A binder at this site on a bacterial ABM domain-containing protein had to cover nonpolar side chains interspersed with charged ones, on a surface built partly from helices and partly from loops. The chemical problem was to shield the oily groups from water without burying charges or backbone polar groups unpaired. All structures and binding outcomes described here were predicted by computation, and none was measured in an experiment.

Target sequence: MGRPLSFTVRRHPTRCARLEVNVISRQWRGLARPDQAQNYVKHLRTETFPALRTLPGFVSASILSRRLGNGIEFLIVTQWDSLEAIARFAGADLEAAVVPPESAAMMIEYDRRVRHFEVIE

Starting sequence of the 90-residue minibinder: MSKKEEFEKEFQEFLKELKKGMGEEWNPEYDKVFEKHKVLFKMMFSFYKELKESGEDDLAQQLAENIAEQAHILQEIDKRKEKEKGNGNQ

Predicted structure:
Amino acid sequence: MGRPLSFTVRRHPTRCARLEVNVISRQWRGLARPDQAQNYVKHLRTETFPALRTLPGFVSASILSRRLGNGIEFLIVTQWDSLEAIARFAGADLEAAVVPPESAAMMIEYDRRVRHFEVIE
Amino acid sequence: MSKKEEFEKEFQEFLKELKKGMGEEWNPEYDKVFEKHKVLFKMMFSFYKELKESGEDDLAQQLAENIAEQAHILQEIDKRKEKEKGNGNQ
């Protein structure tokens, strides 16, 4: 039986001691069905990326792809100005992927975890 | 009921619970914010559901609070953009 939502204003009153100056690259991988690959790109361009651009601290997004086995492998690279900005979107477990059902339905398989990198250049 | 219709019903119920939980912090304009930015909020809500289904209630609660904070942030951004348009060139 699920708990009702309750609200206390949860701020993160103590930041990690280090202020991030570098852009953070958040990378997600999925293997799309070939007949869904174009639809997936359209969905990213017209729905997902415009939504992400409304988030404070979002910098940019890139779609990379290659043929792989029986599908089209996508690497979705988003860039952010801080880990805090990412956490506001993805929650406290930063490495958990955010994969809506519509996107998941287009995939043969996909990562449930993401990777974060500091952008050096 | 289809899975799509069930998801939409669940999302609307979640928004009602957010309003109830926020009490005096609820801004009537948040209904417009949730509609204008529904792709974002549905993405965040879909993950909230996964956390709840996995028994991660504390993480789900934190995400729900982030959703509420994001609505406030977007309402303020949207309000400032409307003010800047009304004042001419930006």
């Amino acid at each position: 039986m699920g708990r009702p939502l309750s609200f206390t204003v949860r701020r993160h009153p103590t930041r990690c001691a280090r202020l991030e100056v570098n852009v953070i690259s958040r990378q997600w991988r999925g293997l799309a069905r070939p007949d869904q690959a174009q639809n997936y790109v359209k969905h990213l361009r017209t729905e997902t990326f415009p939504a992400l651009r409304t988030l404070p601290g979002f910098v940019s997004a890139s779609i990379l792809s290659r043929r792989l086995g029986n599908g089209i492998e996508f690497l979705i690279v988003t860039q952010w100005d801080s880990l805090e900005a990412i956490a506001r979107f993805a929650g406290a477990d930063l490495e958990a992927a955010v994969v809506p059902p519509e996107s998941a339905a287009m995939m043969i398989e996909y990562d449930r975890r993401v990777r974060h990198f500091e952008v050096i250049e | 009921m289809s899975k799509k219709e069930e998801f939409e019903k669940e999302f609307q119920e979640f928004l009602k619970e957010l309003k109830k939980g926020m009490g005096e912090e609820w801004n009537p304009e948040y209904d417009k914010v949730f509609e204008k930015h529904k792709v974002l909020f549905k993405m965040m809500f879909s993950f909230y559901k996964e956390l709840k289904e996995s028994g991660e209630d504390d993480l789900a609660q934190q995400l729900a609070e982030n959703i509420a904070e994001q609505a406030h942030i977007l309402q303020e951004i949207d309000k400032r953009k409307e003010k800047e348009k009304g004042n001419g060139n930006q």

In the starting model, the binder's first helix placed Phe14, Leu18 and Met22 against the target loop carrying Leu5 and Phe7. Its second helix gathered Leu40, Met43 and Met44 around target Phe89. Its third helix combined packing with polar interactions, including hydrogen bonds to the target backbone. Each candidate was compared with the template, meaning the best design up to that point.

The first candidate carried Asn66Thr and came out far behind in the prediction. In the template, this third-helix asparagine formed a hydrogen bond to the backbone of target Ala87. With threonine, the binder could not be placed reliably on the target. Threonine is shorter and branches close to the main chain, so it may have failed to reach the same partner while also suiting the helix less well.

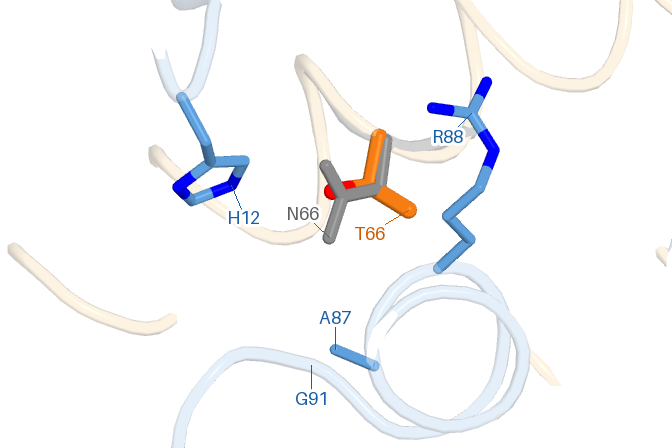
Asn66Thr is overlaid on the template's pose, with the old side chain in gray, the new one in orange and target His12, Ala87, Arg88 and Gly91 in blue. Only one of the repeated predictions is pictured each time, with dashes for its possible hydrogen bonds; the text goes by what most predictions agree on, which may be fewer bonds.

Phe14Leu, in the first helix, was strongly disfavored by the calculation. The original ring rested against target Leu5, whereas the leucine variant yielded no dependable binding arrangement. Because both residues are nonpolar, the result suggested that the size or flat shape of phenylalanine mattered, either at the interface or in the binder's own packing.

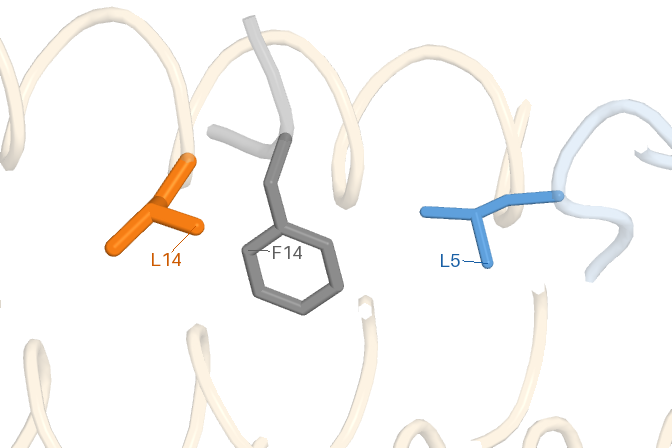
Phe14Leu is superimposed on the template's pose beside target Leu5.

Further along that helix, Gly21Ile was computed to be highly unfavorable. Glycine only grazed target Phe7, and the binder's position became uncertain once isoleucine replaced it. A bulky, branched side chain plausibly crowded a spot where the helix needed to approach the target loop closely.

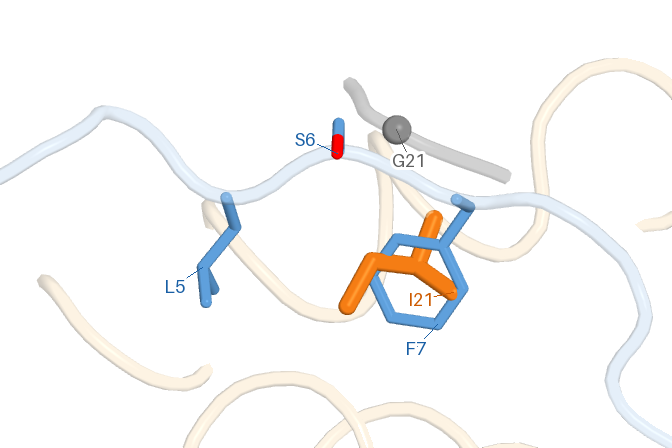
Gly21Ile is laid onto the template's pose near target Leu5, Ser6 and Phe7.

The edit Gly88Asn left the prediction essentially unchanged. At this position near the binder's C terminus, neither residue maintained contact with the target, so the added amide had no evident partner there. The starting design remained the template.

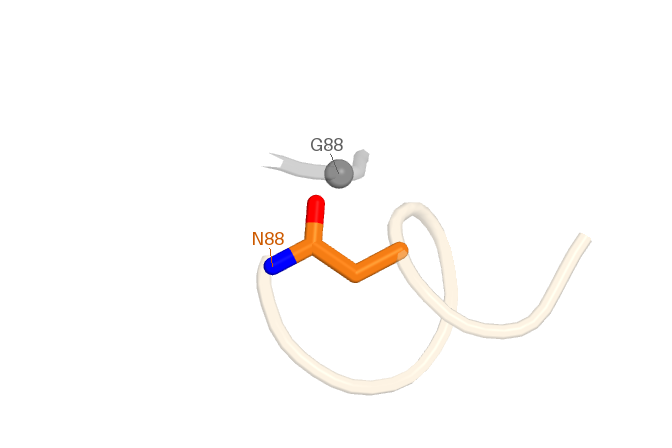
Gly88Asn is shown with no target residue close enough to be drawn.

With Phe47Val, in the second helix, the candidate came out far ahead. Phenylalanine had lain against target Ala96, while valine met target Ala90 and Val98. The smaller nonpolar group may have fitted this loop surface more closely, letting the helix settle against it. A salt bridge between binder Glu50 and target Arg112 disappeared, yet its loss did not prevent the large predicted gain. This candidate became the template.

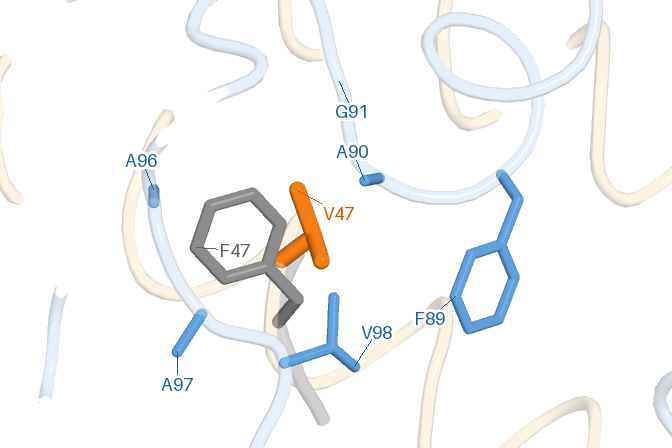
Phe47Val is shown among target Phe89, Ala90, Gly91, Ala96, Ala97 and Val98.

Leu40Lys, on the same helix, fell far behind the new template in the prediction. Leucine had occupied a hydrophobic patch formed by target Ala51, Leu55 and Phe89, and the lysine variant gave no trustworthy model of the complex. The likely difficulty was the cost of removing a charged amine from water among side chains that could not compensate for it.

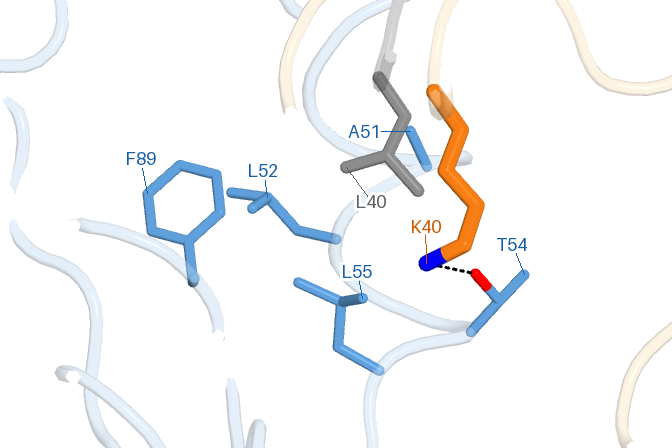
Leu40Lys appears with target Ala51, Leu52, Thr54, Leu55 and Phe89.

Glu65Asp, in the third helix, came out about level with the template. Glutamate had leaned on target Phe7, but aspartate, shorter by one methylene group, held no lasting contact. The binder also shifted: its Phe14 separated from target Leu5, and its Leu18 from target Leu5 and Phe7. These losses did not explain the neutral outcome, and the edit was not kept.

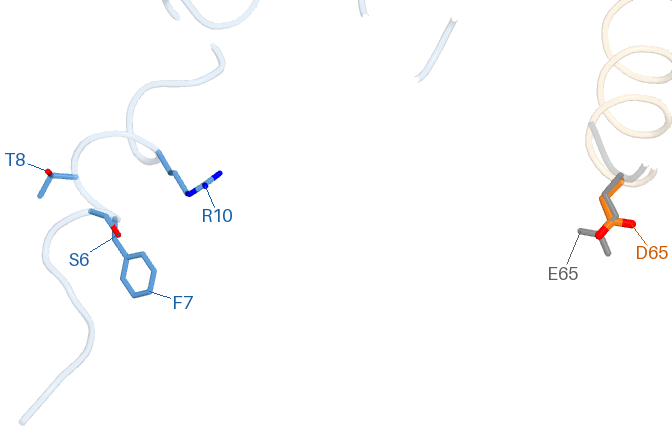
Glu65Asp is shown beside target Ser6, Phe7, Thr8 and Arg10.

The next candidate, Gln70Lys, was heavily disfavored by the calculation. This third-helix glutamine had formed hydrogen bonds with both the backbone and the side chain of target Thr54 while lying against target Leu55. No reliable placement emerged with lysine. An amide can both donate and accept hydrogen bonds, whereas a charged lysine can only donate, which probably made it a poor substitute in this partly nonpolar setting.

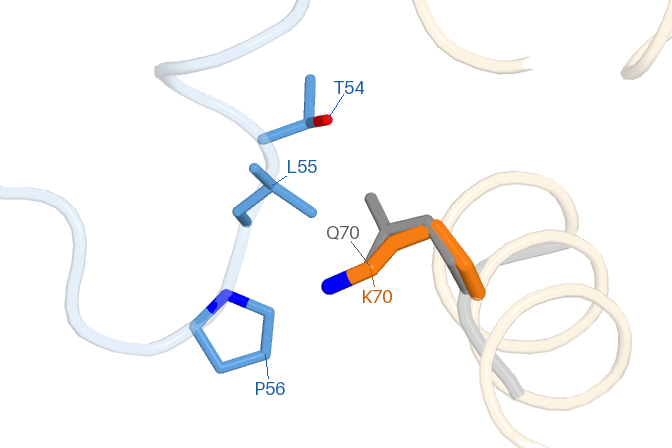
Gln70Lys is overlaid on the template's pose next to target Thr54, Leu55 and Pro56.

Lys4Glu, near the beginning of the first helix, was computed to be favorable. Lysine had only brushed target Glu102, whereas glutamate made fuller contact with it. Charge pairing could not account for this result, since two carboxylates would ordinarily repel. Glutamate often stabilizes the N-terminal end of a helix, which offered a possible explanation within the binder itself. The edit joined Phe47Val in the template.

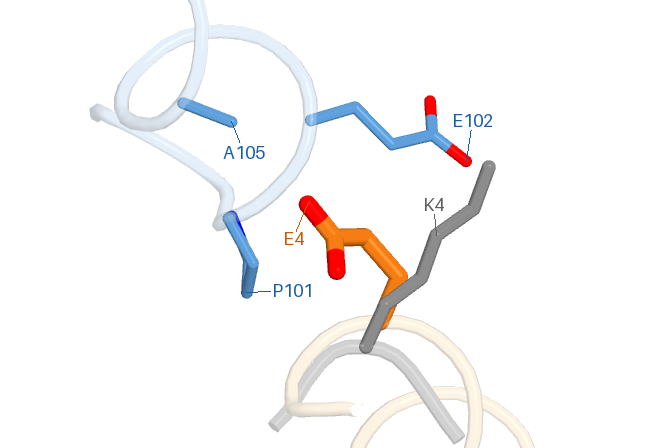
Lys4Glu is shown near target Pro101, Glu102 and Ala105.

The nearby charge reversal Glu6Lys made no appreciable difference to the prediction. Neither side chain engaged the target steadily, consistent with a position that tolerated either charge. The template kept its glutamate.

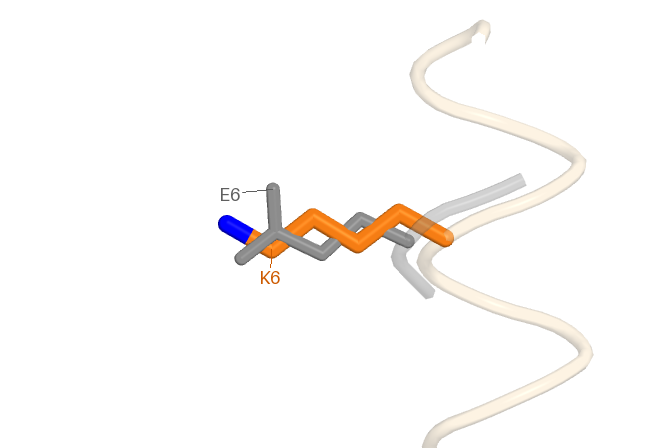
Glu6Lys is shown with no target residue within drawing range.

His72Tyr, in the third helix, came out behind in the prediction. Histidine had contacted target Arg11, and tyrosine retained that contact while also reaching target Val9. Binder Ile73 additionally came against target Pro56. The added contacts did not explain the poorer outcome, and the candidate was set aside.

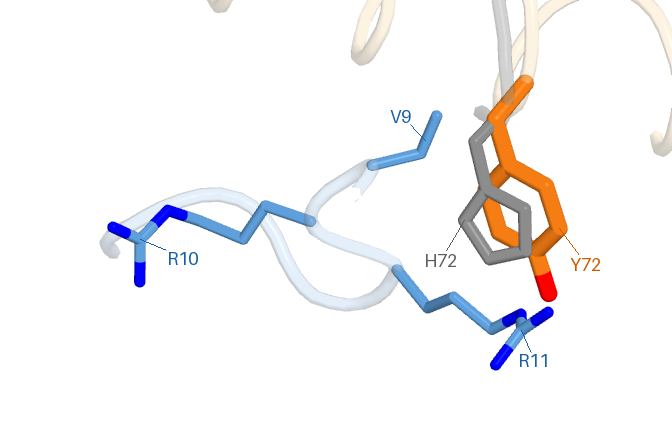
His72Tyr appears alongside target Val9, Arg10 and Arg11.

A candidate combining Leu51Ala, Leu63Gln and His72Tyr was favored by the calculation. Binder position 51, in the second helix, had no persistent target contact before or after the edit. In the third helix, Leu63 had only skimmed target Arg88, Phe89 and Gly91, whereas glutamine formed hydrogen bonds to the backbone of target Phe89 and Gly91. Tyrosine at position 72 preserved the contact with target Arg11 and this time added target Pro13.

Other interactions rearranged as well. Binder Met22 gained contact with target Val9, and binder Asn66 switched its hydrogen bond from the backbone of target Arg88 to that of Ala87, its partner in the starting model. Binder Gln70 lost its bond to the backbone of target Thr54, and binder Leu74 no longer rested on that residue. Pairing the loop backbone with an amide was a plausible source of the gain, particularly as His72Tyr alone had been unfavorable. However, neither Leu63Gln nor Leu51Ala was examined separately, so the credit belonged to the combination. All three edits were carried forward.

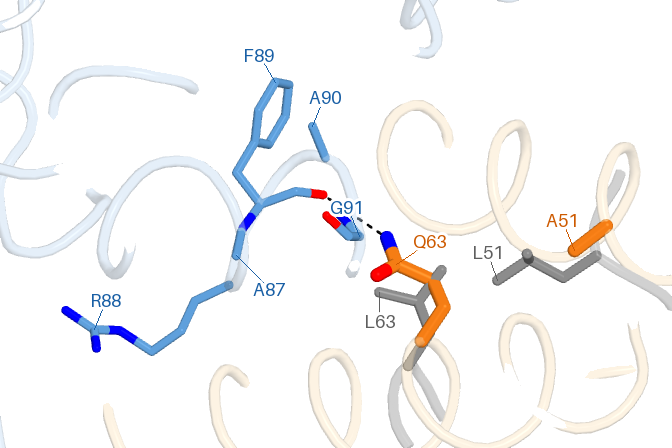
Leu63Gln and Leu51Ala are shown with target Ala87, Arg88, Phe89, Ala90 and Gly91.

Against this template, His37Tyr was computed to be roughly neutral. The second-helix histidine had made only glancing contact with target Thr54. The larger tyrosine ring settled against that residue, and binder Gln70 regained its hydrogen bond to the same threonine's backbone. These additions brought no clear predicted benefit, and histidine stayed.

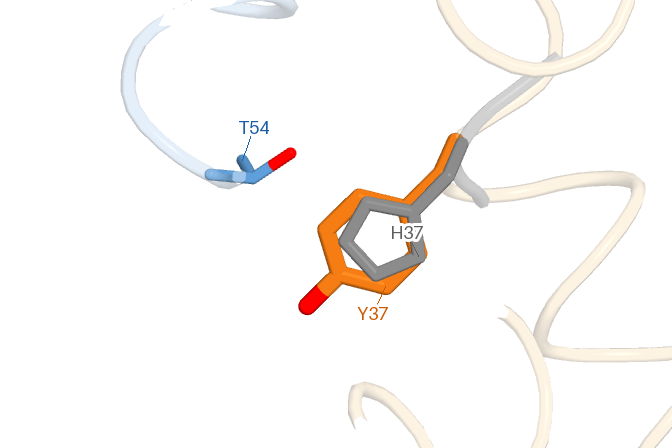
His37Tyr is shown next to target Thr54.

Leu18Trp, in the first helix, came out neither ahead nor behind. Like leucine, tryptophan covered target Leu5 and Phe7. Binder Tyr30 gained contact with target Phe7, binder Met22 traded target Val9 for Ser6, and binder Gln61 lost its hydrogen bond to the backbone of target Ser6. The large ring seemed to be accommodated through offsetting adjustments, and it was not adopted.

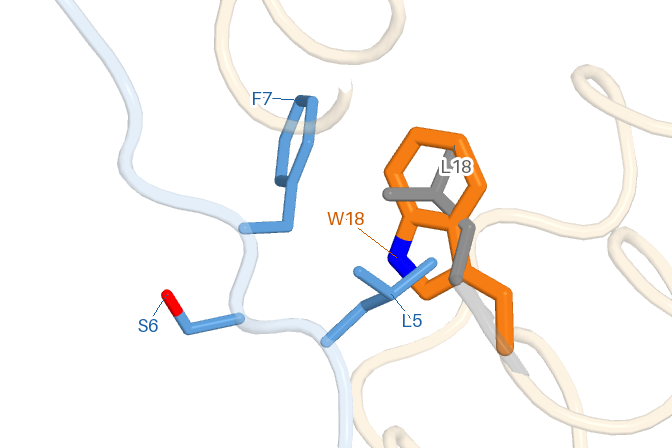
Leu18Trp appears with target Leu5, Ser6 and Phe7.

For Gln62Ile, the prediction was about the same as for the template. Isoleucine at this third-helix position turned a marginal approach to target Ala92 into direct packing. An alanine offers little nonpolar surface to bury, which may have limited the return. The template was unchanged.

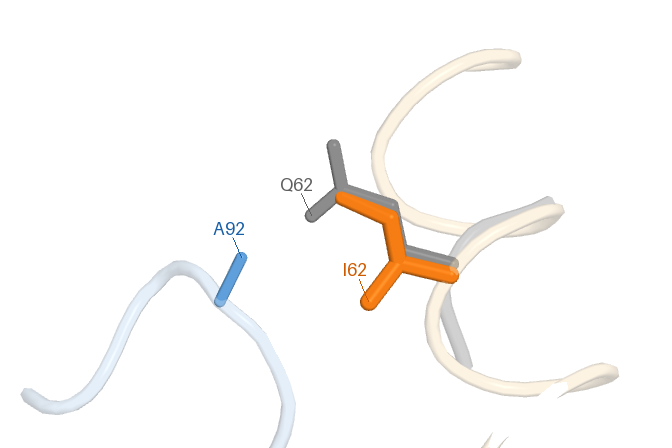
Gln62Ile is shown beside target Ala92.

Glu69Arg, also in the third helix, was neither favored nor disfavored. Glutamate had lain against target Arg10 and Pro13, whereas arginine found no steady partner, and binder Met22 lost contact with target Val9. Repulsion from target Arg10 may have turned the new side chain away, but the contacts did not explain why the change cost so little. The edit was not retained.

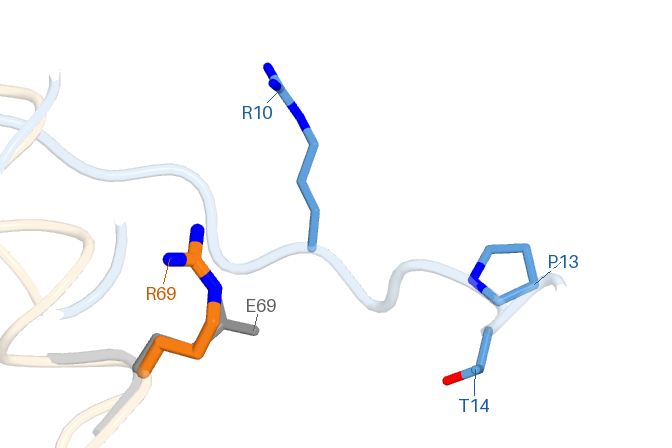
Glu69Arg is shown near target Arg10, Pro13 and Thr14.

The best design overall therefore carried Lys4Glu, Phe47Val, Leu51Ala, Leu63Gln and His72Tyr. It came out far ahead of the starting design in the prediction, and its interface was modelled with confidence.

Final sequence: MSKEEEFEKEFQEFLKELKKGMGEEWNPEYDKVFEKHKVLFKMMFSVYKEAKESGEDDLAQQQAENIAEQAYILQEIDKRKEKEKGNGNQ

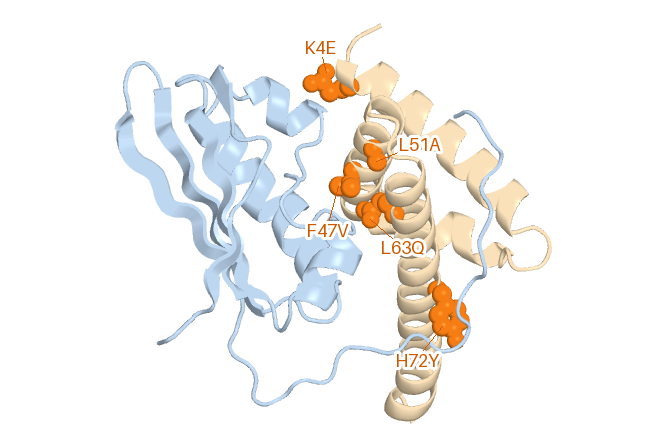
The whole final complex is shown with the target in pale blue, the binder in pale orange and the side chains that differ from the start as orange spheres.

Taken together, the predictions favored a nonpolar face on the binder's second helix, with Leu40, Met43 and Met44 around target Phe89 and a compact valine at position 47 against target Ala90 and Val98. Along the target loop bearing Leu5 and Phe7, they favored phenylalanine over leucine at binder position 14 and glycine over isoleucine at 21, while position 18 accepted either leucine or tryptophan. On the third helix they favored neutral amides, with Asn66 bonded to the backbone of target Ala87 and Gln70 beside target Thr54 and Leu55. Binder Gln63, which reached the backbone of target Phe89 and Gly91, was supported only as part of a set with Ala51 and Tyr72. Glutamate was preferred to lysine at binder position 4, for reasons that remained uncertain.

Extra packing at binder positions 37 and 62 earned no clear computed advantage, and tyrosine at 72 was disfavored when introduced alone. The predictions weighed most heavily against lysine at positions 40 and 70, branched bulk at 21, a large ring at 47, and the removal of the ring at 14 or the amide at 66.